The target is an archaeal protein tyrosine phosphatase: MVKRILFVCSGNIHRSPTAAKMFKDRKGFEVRSAGTSFGVLNPVGAELIRWADKIFVMEEEHREIIVRRYPEAALKITVLGIEDNYYRDDPQLKAILKEKLESYFNSQ

The starting antibody Fv, with residues numbered sequentially along each chain and prefixed H: or L: (target residues have no prefix), is: VH: QVQLVQSGAEVKKPGASVKVSCKASGYTFTDDSMHWVRQAPGQGLEWMGYILPFFGTKKYAQNFQDRVTMTRDTSISTAYMELSRLRSDDTAVYYCARMPYDYYSETESDYWGQGTTVTVSS VL: DIVMSQSPSSLSASVGDRVTITCKSSQSYLYSQNLSRTIAWYQQKPGKSPKLLIYWTSKLASGVPDRFSGSGSGTDFTLTISSLQPEDFATYYCQQYISRYTFGQGTKLEIK

Here is the predicted structure of the unmutated complex.
Amino acid sequence: MVKRILFVCSGNIHRSPTAAKMFKDRKGFEVRSAGTSFGVLNPVGAELIRWADKIFVMEEEHREIIVRRYPEAALKITVLGIEDNYYRDDPQLKAILKEKLESYFNSQ
Amino acid sequence: QVQLVQSGAEVKKPGASVKVSCKASGYTFTDDSMHWVRQAPGQGLEWMGYILPFFGTKKYAQNFQDRVTMTRDTSISTAYMELSRLRSDDTAVYYCARMPYDYYSETESDYWGQGTTVTVSS
Amino acid sequence: DIVMSQSPSSLSASVGDRVTITCKSSQSYLYSQNLSRTIAWYQQKPGKSPKLLIYWTSKLASGVPDRFSGSGSGTDFTLTISSLQPEDFATYYCQQYISRYTFGQGTKLEIK
């Protein structure tokens, strides 16, 4: 019924929080964000992996980091291919996220 | 004990390529990223990129993106950095390093190779 | 890439002095609750590989004397040596490690 979506980047500062904020109010979804870098306050871990029905990661390194530790997550992960070139809420980043994700969130 | 042992010094001409190796021991090679950092004579440290050894995923610094290739051979616990189209300003010491705050490692120590001197001259 | 700018480029000090080196990032971390965990400091002596002093902005690496400390918030980060010792002659680098790791240009510390 409600689909749980996890957005992941390295620092959980710019890309994944922007994505989470953009889609947090979409009907039928719960959205969270997390980071893969060591020491982030909202790290990817077993609880978030179990919680998520779908995981969107910004780059291939995020997929490898997650799957190395949590092999069961491999089937849940889609790599968006969004490089770390944007500040949080950057209009260009929002445009890219909308382009890559709008149809996913509209079709559920 | 963790040890990173690099290949020996190299002398190259402009336009050539160099491939430096870094053999790891004392830990599970696929558990952590391997970084490459260089230092030109009298200059500061310059991060070149890393490789995640499990799948071989790489991340390069922007100014090396078109010239560097990082690879690894997990069967011999060895990482490689290849720099192509060498210029005289690529003369530097090249280090491999394992950093404790990268990946999901929680060690309190870093580990560095001994460095590999690459000299690019006509 | 995030640029890390160190100040000063070099300094001379006497044994026993308190020394502070600063590092400023080109990006603000103000809207990230990870600010205290994003900066490392390295020491490098001539002819040697670098050695980690501080990570997570303020945590001492293993075997590092407690005269070294790190702090910072926003774009501004500091390394402090509370009582300079003769063995602290070195170059010091800050580094961000959130994404596409970058080093500061270095601060050379000379002891009078």

All structures and binding changes described here are computational predictions, not experimental observations.

## Step 1: H:Leu52

How does H:p.Leu52Glu stack up against the starting design? Far behind it in predicted binding. In CDR-H2, H:Leu52 rests against Glu61, Glu64 and Ile65 on a target helix. The variant cannot be placed reliably, but glutamate plausibly spoils a close nonpolar fit while bringing negative charge near acidic residues. The start remains the incumbent, the best design so far.

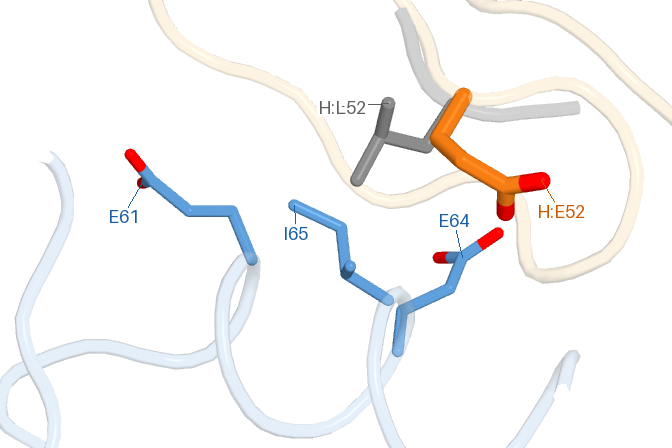
H:p.Leu52Glu is overlaid on the earlier pose, with the old side chain gray, the new one orange, and target residues Glu61, Glu64 and Ile65 blue. Throughout, dashed lines are the polar contacts of just the one model drawn; the text goes by what most predictions agree on, which may be fewer bonds.

## Step 2: H:Tyr103

Is H:p.Tyr103Val positive, negative or null for affinity? Positive, the prediction says. The CDR-H3 tyrosine only grazes Thr36, Ser37, Phe38 and Ile65, whereas valine settles against Ile65. L:Ile98 also gains contact with Gly11 and Val40, so the compact side chain may let the antibody sit closer. This variant becomes the incumbent.

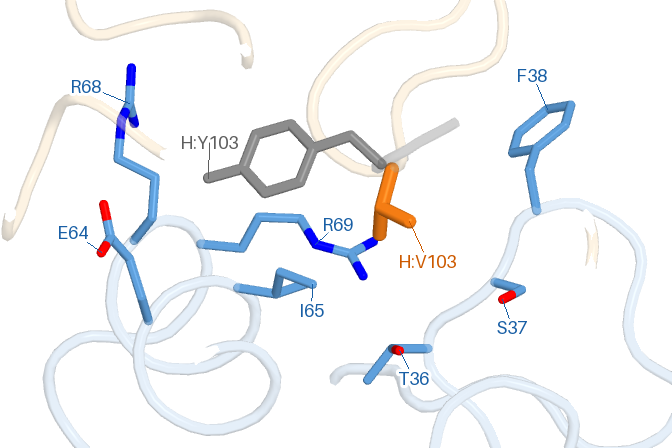
H:p.Tyr103Val is shown with target residues including Thr36, Ser37, Phe38 and Ile65.

## Step 3: H:Tyr50, H:Phe55 and H:Gly56

Could H:p.Tyr50Gly/H:p.Phe55Trp/H:p.Gly56Pro give the binder a tighter hold? No, a much looser hold is predicted. In the incumbent, H:Tyr50 brushes Glu61, H:Phe55 lies against Glu64 and Val67, and the backbones of H:Phe55 and H:Gly56 hydrogen-bond to Glu64. Proline lacks an amide hydrogen and restricts the backbone, so it could disrupt this arrangement. With no dependable structure, however, no single mutation can be blamed.

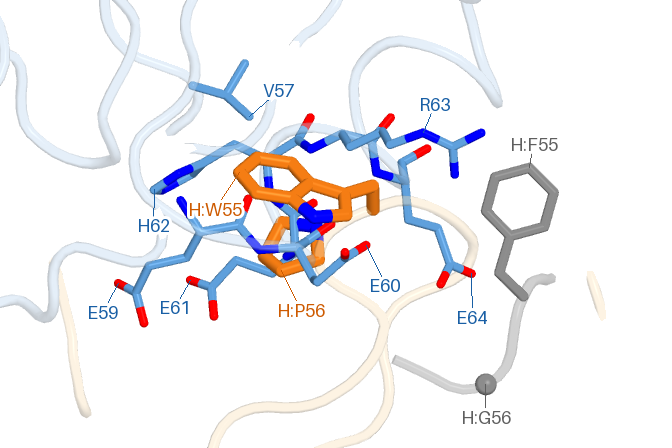
H:p.Phe55Trp/H:p.Gly56Pro is overlaid on the earlier pose near target residues including Glu61, Arg63 and Glu64.

## Step 4: H:Leu52

Where does H:p.Leu52Lys stand against the incumbent? Far behind on computed binding. A positive charge might seem suited to Glu61 and Glu64, yet no convincing binding geometry emerges. Since both charges fare badly, leucine's fit against Ile65 and those glutamates probably matters more than charge pairing.

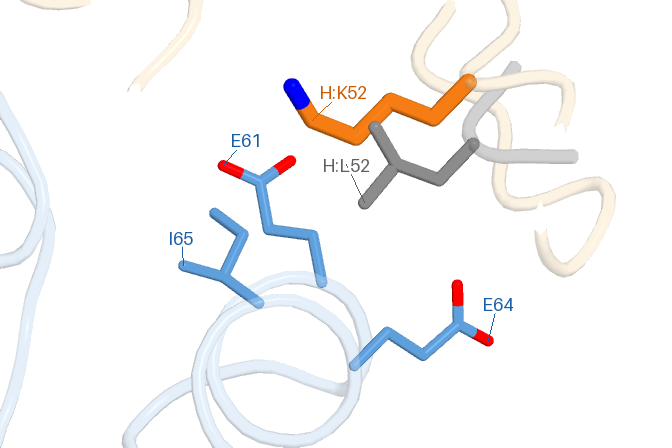
H:p.Leu52Lys appears beside the target's Glu61, Glu64 and Ile65.

## Step 5: H:Leu52, H:Lys59 and L:Ser99

How does H:p.Leu52Ile/H:p.Lys59Arg/L:p.Ser99Gly rate for affinity? Strongly negative, by prediction. Besides reshaping H:Leu52 against the helix, it alters H:Lys59, which forms salt bridges with Glu59 and Glu61, and L:Ser99, which hydrogen-bonds to Asp84. Arginine keeps the charge in a bulkier group, with the target's Arg15 nearby, and glycine has no hydroxyl. The variant's placement is uncertain, and these effects cannot be separated here.

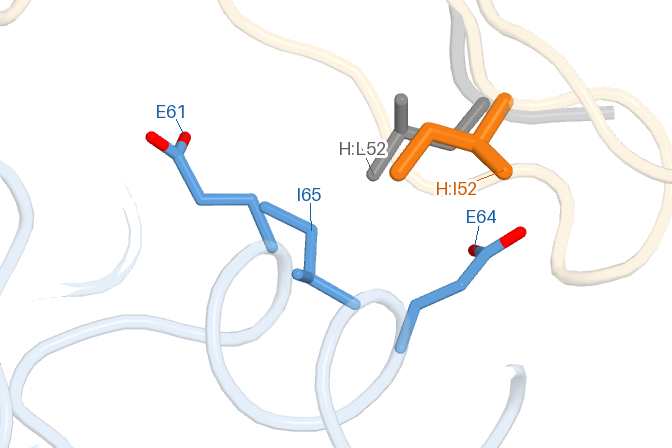
H:p.Leu52Ile is superimposed on the earlier pose with the target's Glu61, Glu64 and Ile65.

## Step 6: H:Thr57

Might H:p.Thr57Gly tighten the grip on the target? No, the modelled grip is far looser. H:Thr57 nestles against Glu60, Glu61 and Glu64, hydrogen-bonding to Glu64 through both backbone and side chain. Glycine removes the hydroxyl and the contact surface and may loosen the loop, though no trustworthy structure confirms this.

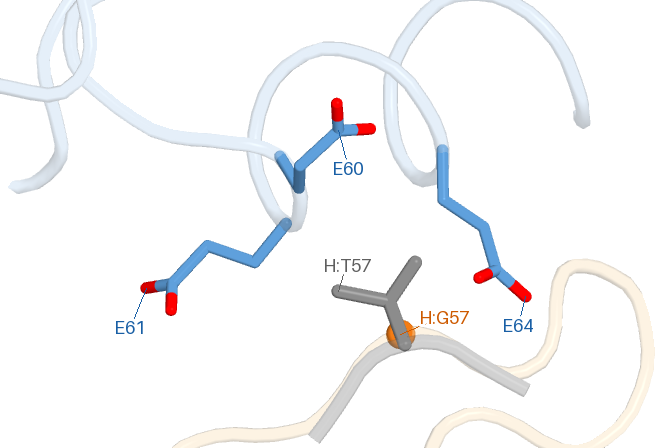
H:p.Thr57Gly is overlaid on the earlier pose beside the target's Glu60, Glu61 and Glu64.

## Step 7: H:Leu52

How does H:p.Leu52Phe compare with the incumbent? It trails by a wide margin in predicted binding. Phenylalanine keeps the nonpolar character, but its broad, rigid ring may not fit where leucine meets Glu61, Glu64 and Ile65. Its own contacts remain unresolved. Hydrophobicity alone appears insufficient.

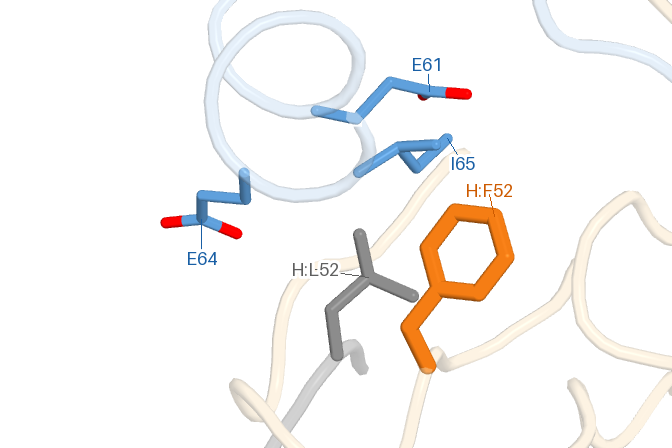
H:p.Leu52Phe is drawn with the target's Glu61, Glu64 and Ile65.

## Step 8: H:Leu52, L:Ser28 and L:Tyr97

Is H:p.Leu52Ala/L:p.Ser28Arg/L:p.Tyr97Trp a gain, a loss or neither for affinity? A large computed loss. In the incumbent, L:Ser28 has no lasting target contact and L:Tyr97 only skims Ser37 and Phe38. Alanine is probably too short to replace leucine against the helix, but the variant has no reliable pose, and either enlarged light-chain residue could contribute.

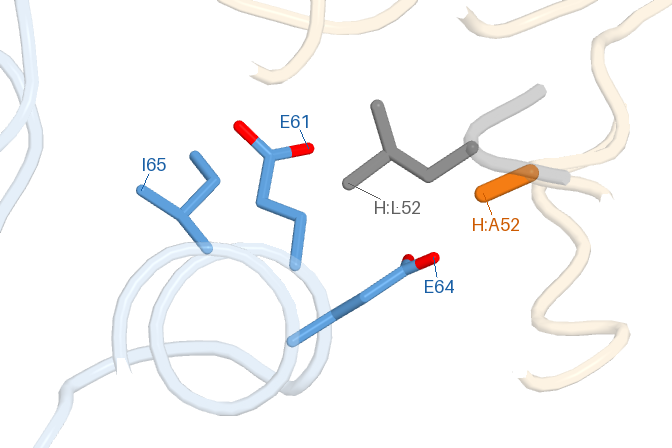
H:p.Leu52Ala is shown near the target's Glu61, Glu64 and Ile65.

## Step 9: H:Leu52

Could H:p.Leu52Ile alone strengthen the hold? No, the expected hold is much weaker. Isoleucine has leucine's size but branches closer to the backbone, and even this change leaves the complex poorly defined. The surface formed by Glu61, Glu64 and Ile65 seems to select leucine's particular shape. This mutation could suffice to explain step 5, although that does not clear the other two.

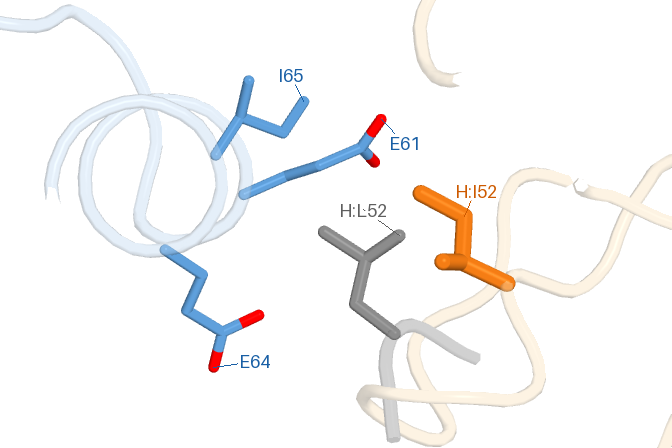
H:p.Leu52Ile appears with the target's Glu61, Glu64 and Ile65.

## Step 10: H:Tyr101, L:Ser32 and L:Gln33

How does H:p.Tyr101Ser/L:p.Ser32Met/L:p.Gln33Met stack up against the incumbent? Far ahead in predicted binding. H:Tyr101 hardly reaches Phe38, whereas serine forms a backbone-to-backbone hydrogen bond with it. L:Met32, like the serine it replaces, has no stable contact, and L:Met33 touches Leu41 more lightly than glutamine does.

Elsewhere, H:Pro100 now meets Phe38, while H:Asp102 contacts Ile65 and replaces H:Asp31 as the salt-bridge partner of Arg68. H:Val103 leaves Ile65, and H:Lys59 is no longer close to the like-charged Arg15. A smaller residue may let CDR-H3 reseat, but no mutation is tested alone. All three carry forward into the new incumbent.

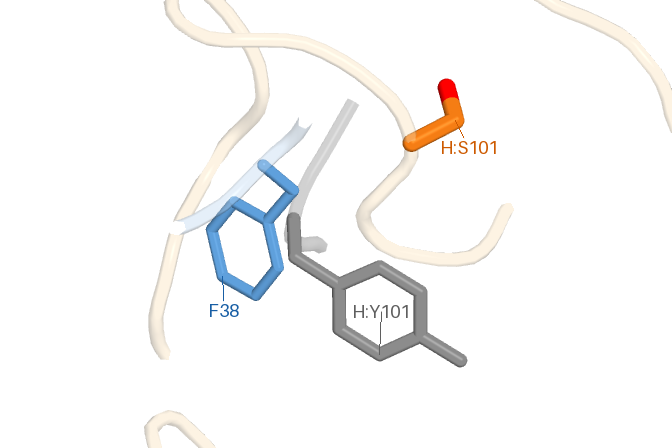
H:p.Tyr101Ser is shown at the target's Phe38, with the old binder overlaid on the new pose.

## Step 11: H:Ser101

Is H:p.Ser101Phe positive, negative or null for affinity? Strongly negative, as modelled. The ring lies against Phe38, but the backbone hydrogen bond disappears and the binder shifts. H:Pro100 loses Phe38, H:Leu52 loses Ile65, and H:Gly56 loses its bond to Glu64. Gains such as the restored H:Asp31 bridge to Arg68 apparently cannot compensate. Like tyrosine, phenylalanine may be too bulky to let the backbones meet.

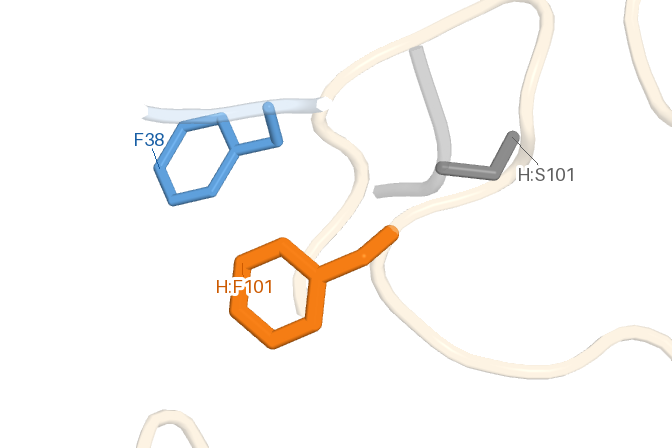
H:p.Ser101Phe is drawn beside the target's Phe38.

## Step 12: H:Glu106

Could H:p.Glu106Tyr give a tighter hold? No, the predicted hold stays similar. Neither side chain keeps steady contact with the target, which probably explains why exchanging a charge for a ring matters so little. The incumbent keeps its glutamate.

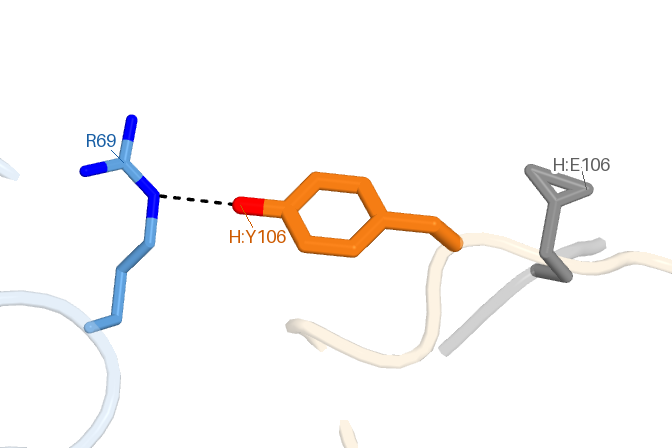
H:p.Glu106Tyr is shown with the target's Arg69.

## Step 13: H:Pro100

Where does H:p.Pro100Gly rank beside the incumbent? Far behind on computed binding. Proline presses against Phe38 and constrains the CDR-H3 backbone. Glycine presumably gives up both surface and stiffness, although its bound arrangement is too uncertain to interpret.

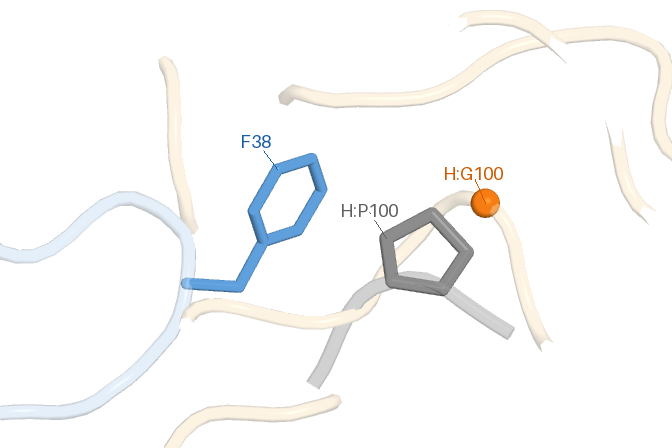
H:p.Pro100Gly is superimposed on the earlier pose at the target's Phe38.

## Step 14: L:Ser28

How does L:p.Ser28Ala rate for affinity? Strongly negative, by prediction. Serine only brushes Tyr87, and alanine has no persistent contact. The binder nevertheless moves: H:Asp102 gains hydrogen bonds to Ser37 and Phe38, while H:Leu52 parts from Ile65, H:Gly56 from Glu64, and H:Pro100 from Phe38. The local contacts do not explain so large an effect.

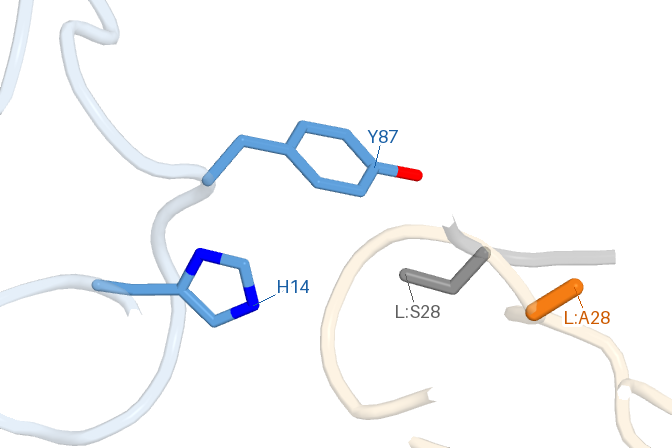
L:p.Ser28Ala appears with the target's His14 and Tyr87.

## Step 15: H:Phe54, H:Val103 and H:Tyr104

Might H:p.Phe54Lys/H:p.Val103Thr/H:p.Tyr104Phe tighten the hold? No, a far looser one is expected. H:Lys54 retains contact with Arg68, now a like charge, but loses the contact and backbone bond with Glu64. H:Val103 lies against Thr36 and Pro43 and bonds to the Thr36 backbone, whereas threonine meets Ile65 instead. H:Tyr104 hydrogen-bonds to the Val44 backbone amid Ile65, Arg69 and Tyr70, whereas phenylalanine, lacking the hydroxyl, rests on Arg68. The whole pose shifts, and any of the three could be responsible.

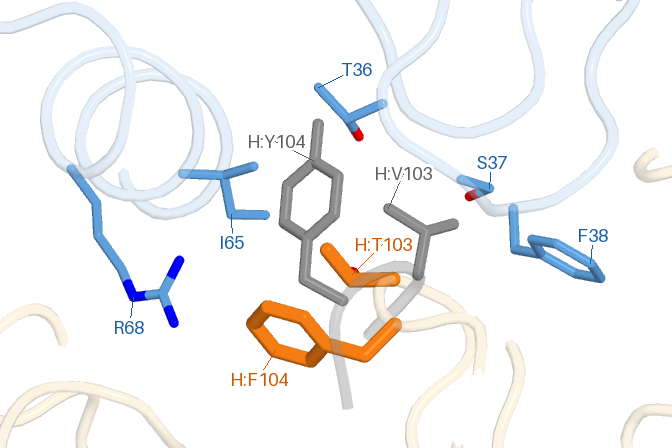
H:p.Val103Thr/H:p.Tyr104Phe is shown near the target's Thr36, Ser37, Phe38, Ile65 and Arg68, with the old binder overlaid on the new pose.

## The resulting design

Which design ranks highest? The step 10 variant, carrying H:p.Tyr101Ser/H:p.Tyr103Val/L:p.Ser32Met/L:p.Gln33Met, has a confidently modelled interface and far better predicted binding than the start.

Its sequence is: VH: QVQLVQSGAEVKKPGASVKVSCKASGYTFTDDSMHWVRQAPGQGLEWMGYILPFFGTKKYAQNFQDRVTMTRDTSISTAYMELSRLRSDDTAVYYCARMPSDVYSETESDYWGQGTTVTVSS VL: DIVMSQSPSSLSASVGDRVTITCKSSQSYLYMMNLSRTIAWYQQKPGKSPKLLIYWTSKLASGVPDRFSGSGSGTDFTLTISSLQPEDFATYYCQQYISRYTFGQGTKLEIK

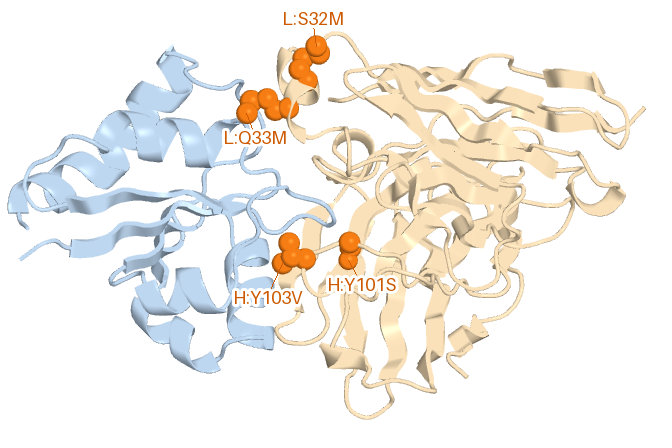
The final complex shows the target in pale blue and the binder in pale orange, with side chains that differ from the start as orange spheres.

What does this target want from a binder? Along its acidic helix, the predictions favor an intact CDR-H2: leucine specifically at H:52 and threonine at H:57. Aromatic H:Phe54 and H:Phe55, flexible H:Gly56 and positive H:Lys59 complete that surface, though they are tested only in combinations.

Around Phe38 and Ile65, they favor rigid H:Pro100 and compact residues at H:101 and H:103, with H:Asp102 pairing with Arg68 and H:Tyr104 bonding to Val44. The aromatic L:Tyr55, L:Trp56 and L:Tyr97 also gather around Phe38.

The predictions tolerate tyrosine at H:106 but argue against reshaping or charging H:52, large rings at H:101 or H:103, glycine at H:57 or H:100, and alanine at L:28.